A nanobody against a DUF3168 domain-containing protein

Our target is a DUF3168 domain-containing protein from Actinomycetes, possibly just one domain of it, and our binder is a 125-residue nanobody.

Target sequence: MTALTPAVATAVDALREHFAGKPVEVTPDGAGGAFVIVNDIEVGPSYTPSTTWLGFQVSAAYPSADVYPHYTGKLTRTDGQPHGPAIQQVDWQNRPAMQLSRRSNGWRAGIDNAALKAEKVITWLVTQ

Starting nanobody: QVQLVESGGGSVQAGGSLRLSCAASGKTLSDYAMGWFRQAPGKEREGVAALVALQGVTYYADSVKGRFTVSLDNAKNTVYLQMNSLKPEDTALYYCAASDDLGGDYDRPAGMDYWGQGTQVTVSA

The two are predicted to dock like this:
């Protein structure tokens, strides 16, 4: 098992702090990065279920590399509409999942980070 | 550039099985989003299955779920499509494709960067 790079370990610590009170699962990816799952993410009454998990990989190239894409459990919109084009139904890490394809336009190390990116993606999902 | 070569196509009767192979030279396929697509005469090319090994992602079109399985053999640098319980509507030219974008639209032809030449699958009633 390859240890997390210092930058990835720092990102994991920041994620645990940003999502304090929510269970965070971290699995080394074998190359210095990590797969992260944040549980108990509230996505509100626009979805069923209204809470889910958020998953993503922080690669060994972080912080230079974007954190992209993100994954949640399968959600159904309560308004009966289909999901938009940035959401794709997949299996991720042997879990039924939705892929949320929100690549950063101009990722900036030191300004953009894994925790802020995760929050941006959650906010986007909630306001769809 | 990645060079993709499909093989394993042929004719079978309905209910039969085939395994398609997609081999590459020059690049490690586990670094790509890999997809299988098919095109029947008079129809648009459609996504069949995909595998994104680095993310642990698989995708199957609804029409093939439970019958088709995509896999990767790292040692042979080869992606496979195992096709079981074949039906006449599976008759098509099957393509292997790859993309650098691991989070892209690999269930659609427009989301793929590199394509093989295709291998014909014909399923008789």
């Amino acid at each position: 098992m390859t240890a997390l790079t210092p930058a990835v370990a720092t990102a994991v610590d920041a994620l645990r702090e940003h999502f304090a009170g929510k269970p965070v699962e971290v699995t080394p990816d074998g190359a210095g990065g990590a797969f992260v799952i944040v549980n108990d993410i509230e996505v509100g009454p626009s979805y069923t279920p209204s809470t889910t998990w958020l998953g993503f990989q922080v690669s060994a190239a972080y912080p230079s590399a974007d954190v992209y894409p993100h994954y949640t459990g399968k959600l159904t919109r309560t308004d009966g509409q289909p999901h938009g084009p940035a959401i794709q139904q997949v299996d991720w890490q042997n879990r039924p999942a939705m892929q949320l394809s929100r690549r950063s336009n101009g990722w900036r190390a030191g300004i953009d980070n894994a925790a802020l990116k995760a929050e941006k993606v959650i906010t986007w999902l909630v306001t769809q | 550039q990645v060079q993709l070569v499909e093989s394993g196509g042929g004719s079978v009767q309905a209910g039969g099985s085939l395994r398609l192979s997609c081999a590459a030279s020059g690049k490690t396929l586990s670094d790509y989003a890999m997809g299988w697509f098919r095109q029947a005469p008079g129809k648009e090319r459609e996504g069949v299955a995909a595998l994104v090994a680095l993310q642990g992602v698989t995708y199957y079109a609804d029409s093939v779920k439970g019958r088709f399985t995509v896999s990767l053999d790292n040692a042979k640098n080869t992606v496979y499509l195992q096709m079981n319980s074949l039906k006449p509507e599976d008759t098509a030219l099957y393509y292997c494709a790859a993309s650098d974008d691991l989070g892209g639209d690999y269930d659609r032809p427009a989301g793929m960067d590199y394509w093989g030449q295709g291998t014909q699958v014909t399923v008789s009633a």

Numbering is sequential along each chain, with no antibody scheme. The site spans target strands bearing Q57, Y71, Q88 to W92 and Q99, and loops bearing Y68, P85, A86, Q93, S101 and R103. The nanobody meets it with its CDR2 and CDR3 loops. Every structure and effect we discuss comes from computation, with nothing measured. Each design makes substitutions in the running best and is compared with it.

Design 1. We begin in CDR2 with T58Y, where the threonine hydrogen-bonds backbone to backbone with target D91. The substitution is predicted to improve binding, and we keep it. Tyrosine retains that pairing, while binder G104 gains a backbone hydrogen bond to target Q99 and binder Q55 loses its bond to target Y71. The ring makes no evident contact, so the gain has no clear explanation.

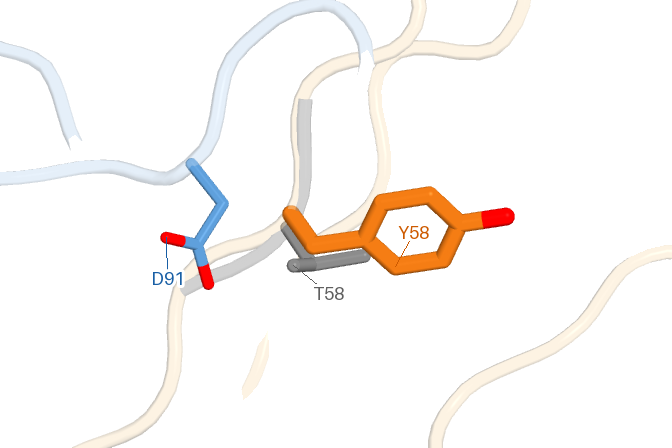
T58Y beside target D91, with the old side chain gray, the new one orange and the target's residues blue. Here and below, any dashes link polar atoms that lie close in one sampled model; the text follows the consensus of the predictions, so the two can differ.

Design 2. Next comes Y58G/D105I. The tyrosine pairs with target D91, and the CDR3 aspartate only grazes target P85 and Q88. Predicted affinity falls sharply, and the pair is dropped. No reliable bound structure emerges. A flexible glycine may loosen the backbone pairing, but we cannot separate the two substitutions.

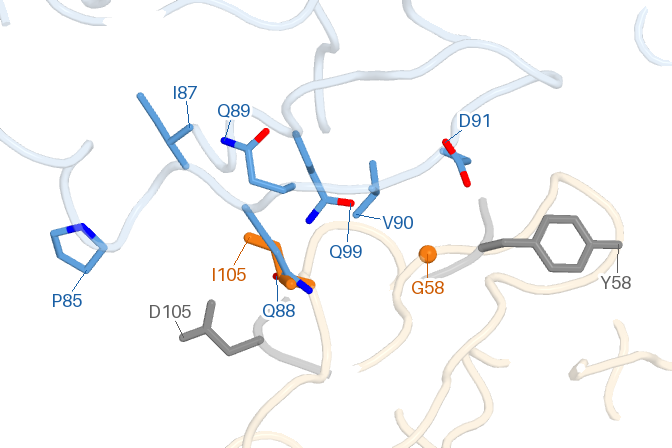
Y58G/D105I laid onto the earlier pose, near target P85, Q88 and D91.

Design 3. D105L replaces only that aspartate, with its faint contact to target P85 and Q88. Computed binding goes up, giving a new running best. Leucine rests against target A86 and Q88, although binder Y106 stops packing on Q88. A nonpolar side chain probably suits this patch better than a charge with no partner.

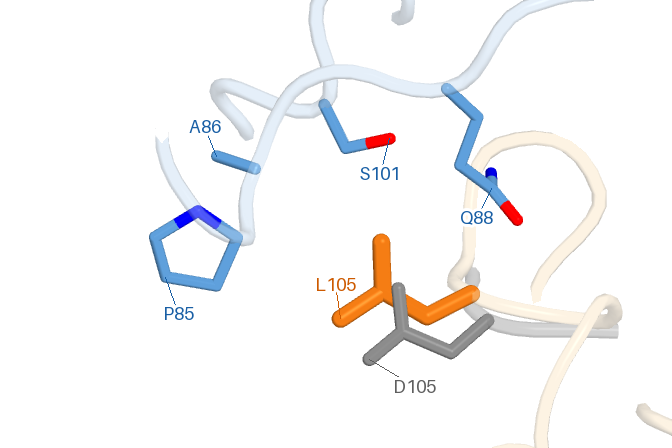
D105L with target P85, A86, Q88 and S101.

Design 4. In Y59K/G104V, the CDR2 tyrosine brushes target Q89 and V90, and the CDR3 glycine's backbone hydrogen-bonds to target Q88 and Q99. Predicted affinity holds about level, and neither is kept. Lysine packs against Q89 and V90, but valine has no stable contact, and neighbouring CDR3 residues lose contacts with target Y68, A86 and Q88. A gain may be offsetting a loss.

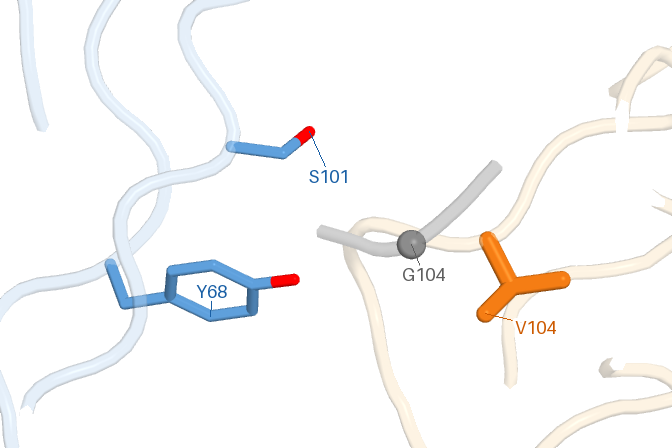
G104V with target Y68 and S101.

Design 5. Now take G103Y, at a CDR3 glycine whose backbone hydrogen-bonds to target Y68, Q99 and S101. This is expected to reduce affinity greatly, and we discard it. The nanobody sits differently, with the tyrosine against target R102, R103 and W124 and hydrogen-bonded to the R103 backbone. The original arrangement presumably has no room for a ring.

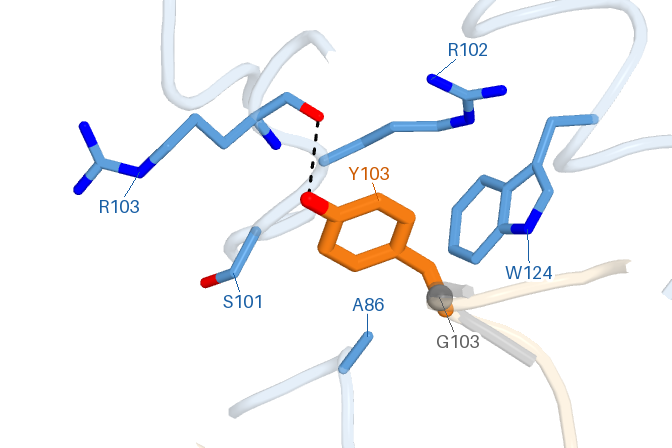
G103Y with target R102, R103 and W124, the old binder laid onto the new pose.

Design 6. L105K/R108F changes the leucine on target A86 and Q88, and a CDR3 arginine that lightly touches target P85 and Q88. Computed binding goes down steeply, so both are left behind. Lysine only skims the surface, phenylalanine finds no lasting partner, and binder D107 loses its hold on target Q88. Restoring a charge at 105 may hurt, though either substitution could be responsible.

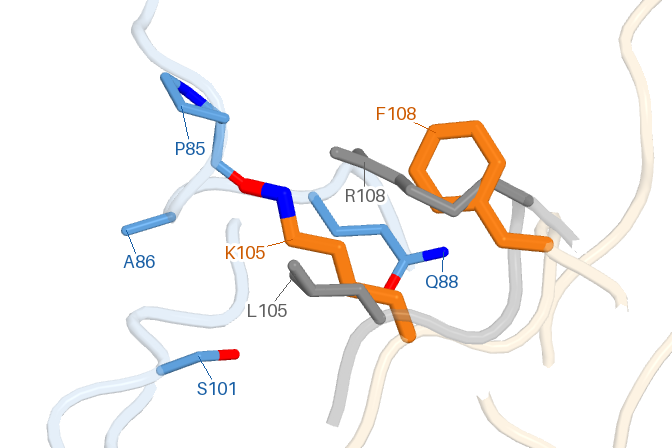
L105K/R108F with target P85, A86, Q88 and S101.

Design 7. Back in CDR2, G56D alters a glycine whose backbone pairs with that of target Q93. It is predicted to impair binding severely, and the glycine stays. The modelled complex is too uncertain to give contacts. This position may need a backbone shape, or a closeness of approach, that glycine allows most easily.

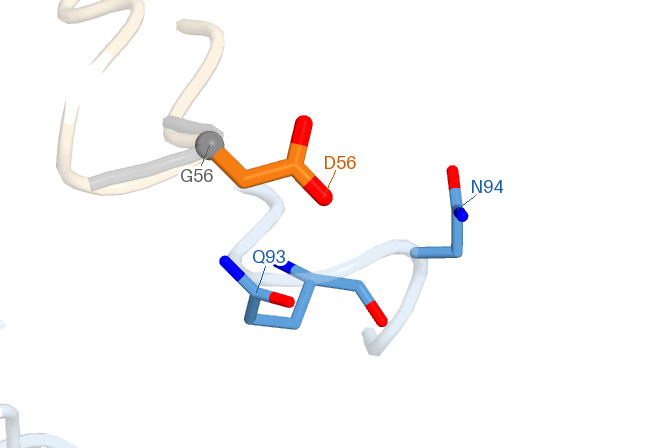
G56D laid onto the earlier pose, near target Q93 and N94.

Design 8. With D107M, we replace a CDR3 aspartate that packs on target Q88 and hydrogen-bonds to it through the backbone. Computed binding hardly moves, and the running best stands. Methionine lies against target Q88 and Q89, but the bond is gone, as are binder Y106's bond to Q88 and binder L105's contact with target A86. The extra packing seems only to balance these losses.

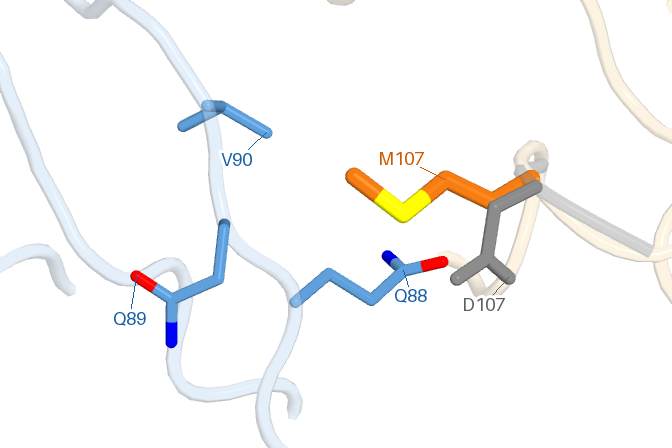
D107M with target Q88, Q89 and V90.

Design 9. D101A shortens a CDR3 aspartate that hydrogen-bonds to target Y68 and packs against it. Predicted affinity falls, so we retain aspartate. Alanine merely brushes target R103, and binder L105 slips off target A86. The carboxylate probably anchors the loop between the tyrosine and that positively charged arginine.

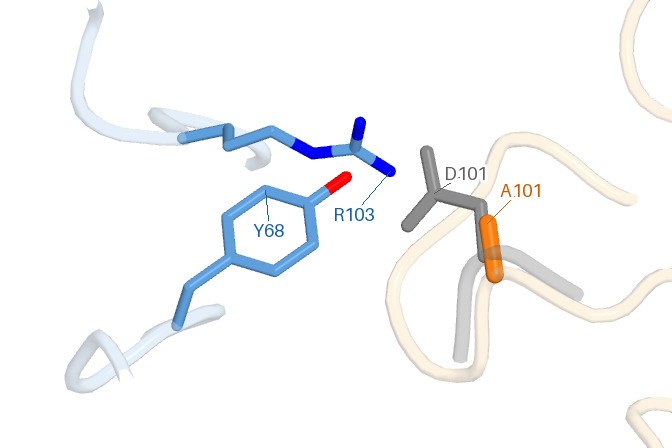
D101A with target Y68 and R103.

Design 10. Consider V57T/L102R. The CDR2 valine packs against target Y71, V90 and W92, while the CDR3 leucine has no consistent contact. The pair is expected to enhance affinity, and both carry forward. Threonine still touches V90 and now hydrogen-bonds to Y71, while arginine stays free of the target. Binder L54 gains a backbone bond to target Q57, and binder Q55 loses a bond to W92. A hydroxyl on a valine-sized side chain is a plausible benefit, but neither substitution is tested alone.

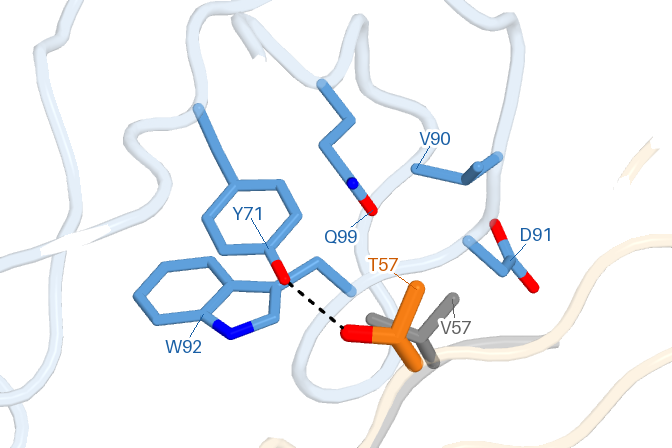
V57T with target Y71, V90 and W92.

Design 11. Y58D revisits the tyrosine paired with the backbone of target D91. Computed binding drops a long way, and tyrosine remains. There is no trustworthy pose to inspect. Aspartate may be repelled by D91, and it generally favors an extended backbone less than tyrosine or threonine does.

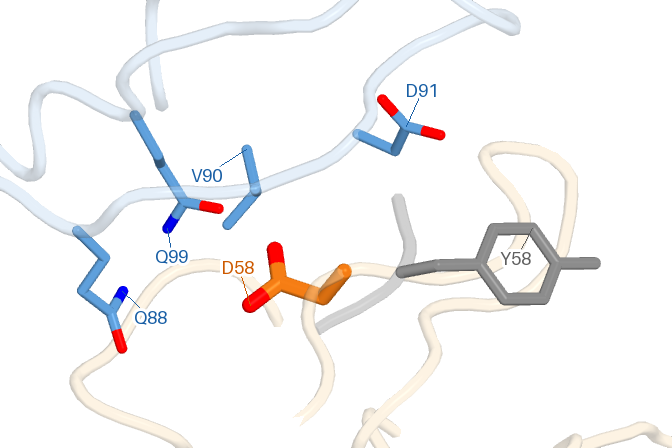
Y58D laid onto the earlier pose, near target V90 and D91.

Design 12. G103S adds a small side chain to the glycine bonded to target Y68, Q99 and S101. Predicted affinity falls heavily, and we set it aside. Serine presses on target Y68, P69 and S101, keeping only the backbone bond to S101. Binder D101 loses Y68, and binder Q55 trades target Q57 for Y71. As with tyrosine, crowding is the likely cause.

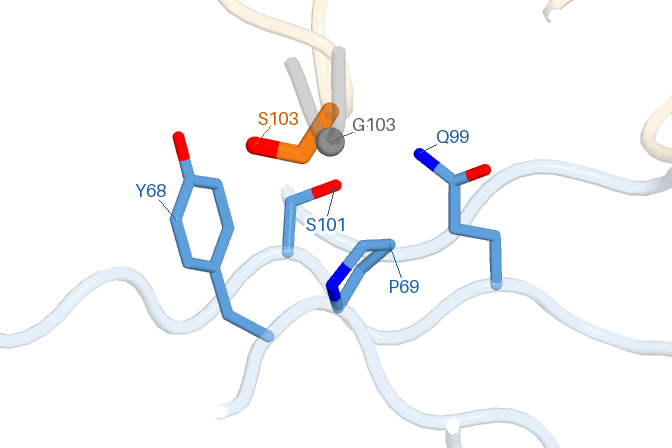
G103S with target Y68, P69, Q99 and S101.

Design 13. T57R replaces the threonine that hydrogen-bonds to target Y71 and touches V90. It is predicted to impair binding strongly, so threonine stays. Arginine packs on target Y71, V90 and Q99 and bonds to Q99, but binder Q55 switches from target Q57 to Y71, and binder D107 loses its bond to target Q88. The long side chain appears to disturb both loops.

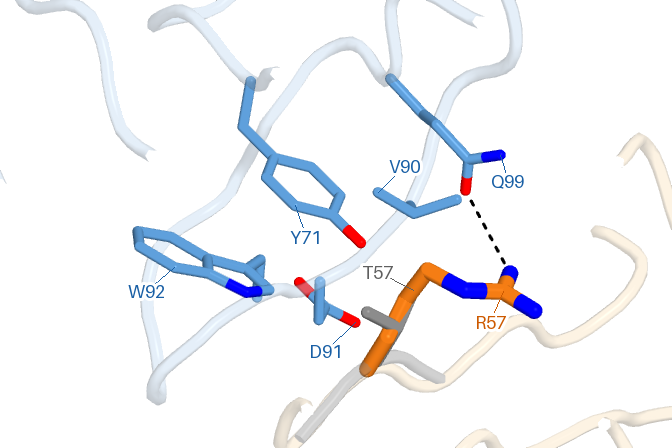
T57R with target Y71, V90 and Q99.

Design 14. G56A/Y58E changes the residues paired with the backbones of target Q93 and D91, respectively. A large reduction in affinity is expected, and neither is adopted. No dependable complex forms in the prediction. This echoes the separate aspartate substitutions at these positions, though we cannot divide the blame.

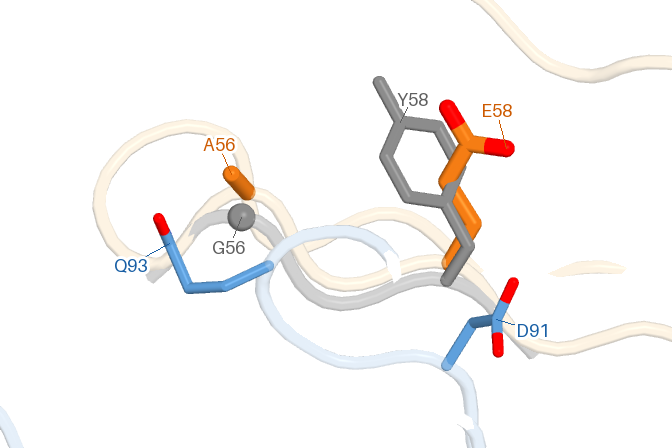
G56A/Y58E laid onto the earlier pose, near target D91 and Q93.

Design 15. L105V trims the leucine resting on target A86 and Q88. Predicted affinity is essentially unchanged, and we stay with leucine. Valine touches only Q88, suggesting that nonpolar character matters more here than reaching A86.

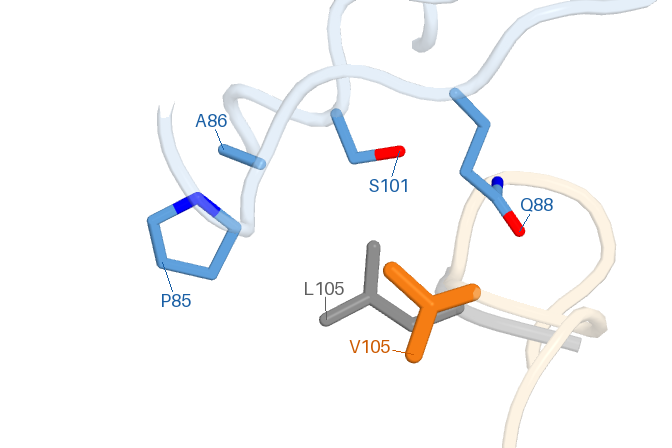
L105V with target P85, A86, Q88 and S101.

The overall best is design 10, carrying V57T/T58Y/L102R/D105L. Its modelled interface is confident, and its predicted binding is far stronger than that of the starting nanobody.

Final nanobody: QVQLVESGGGSVQAGGSLRLSCAASGKTLSDYAMGWFRQAPGKEREGVAALVALQGTYYYADSVKGRFTVSLDNAKNTVYLQMNSLKPEDTALYYCAASDDRGGLYDRPAGMDYWGQGTQVTVSA

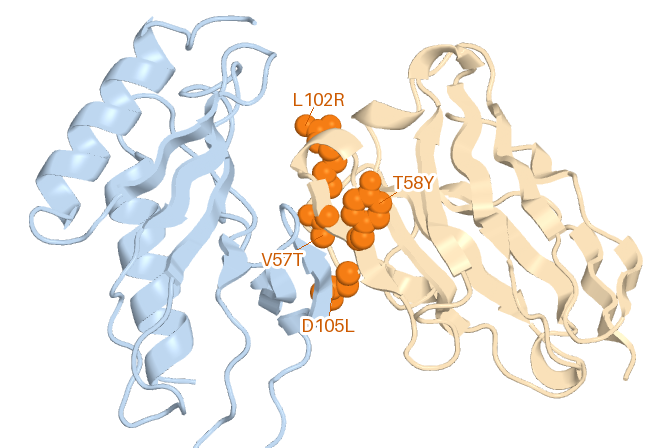
The whole final complex, with the target pale blue, the binder pale orange and side chains that differ from the start as orange spheres.

So what does this target want? In CDR2, the predictions favor backbone pairing with target D91 and Q93, using glycine at binder position 56 and tyrosine at 58. Between them they favor a compact residue, with threonine able to bond to target Y71. Binder Q55 adds bonds to target Q57, W92 and Q93.

In CDR3, they favor aspartate at 101, facing target Y68 and forming a salt bridge with target R103, then glycine at 103 and leucine or valine at 105 against target Q88. Binder residues 104, 106 and 107 bond to that same glutamine through the backbone, although 104 and 107 accept substitutions at little net predicted cost. What the predictions disfavor is aspartate at 56 or 58, arginine at 57, loss of the carboxylate at 101, and even a small side chain at 103.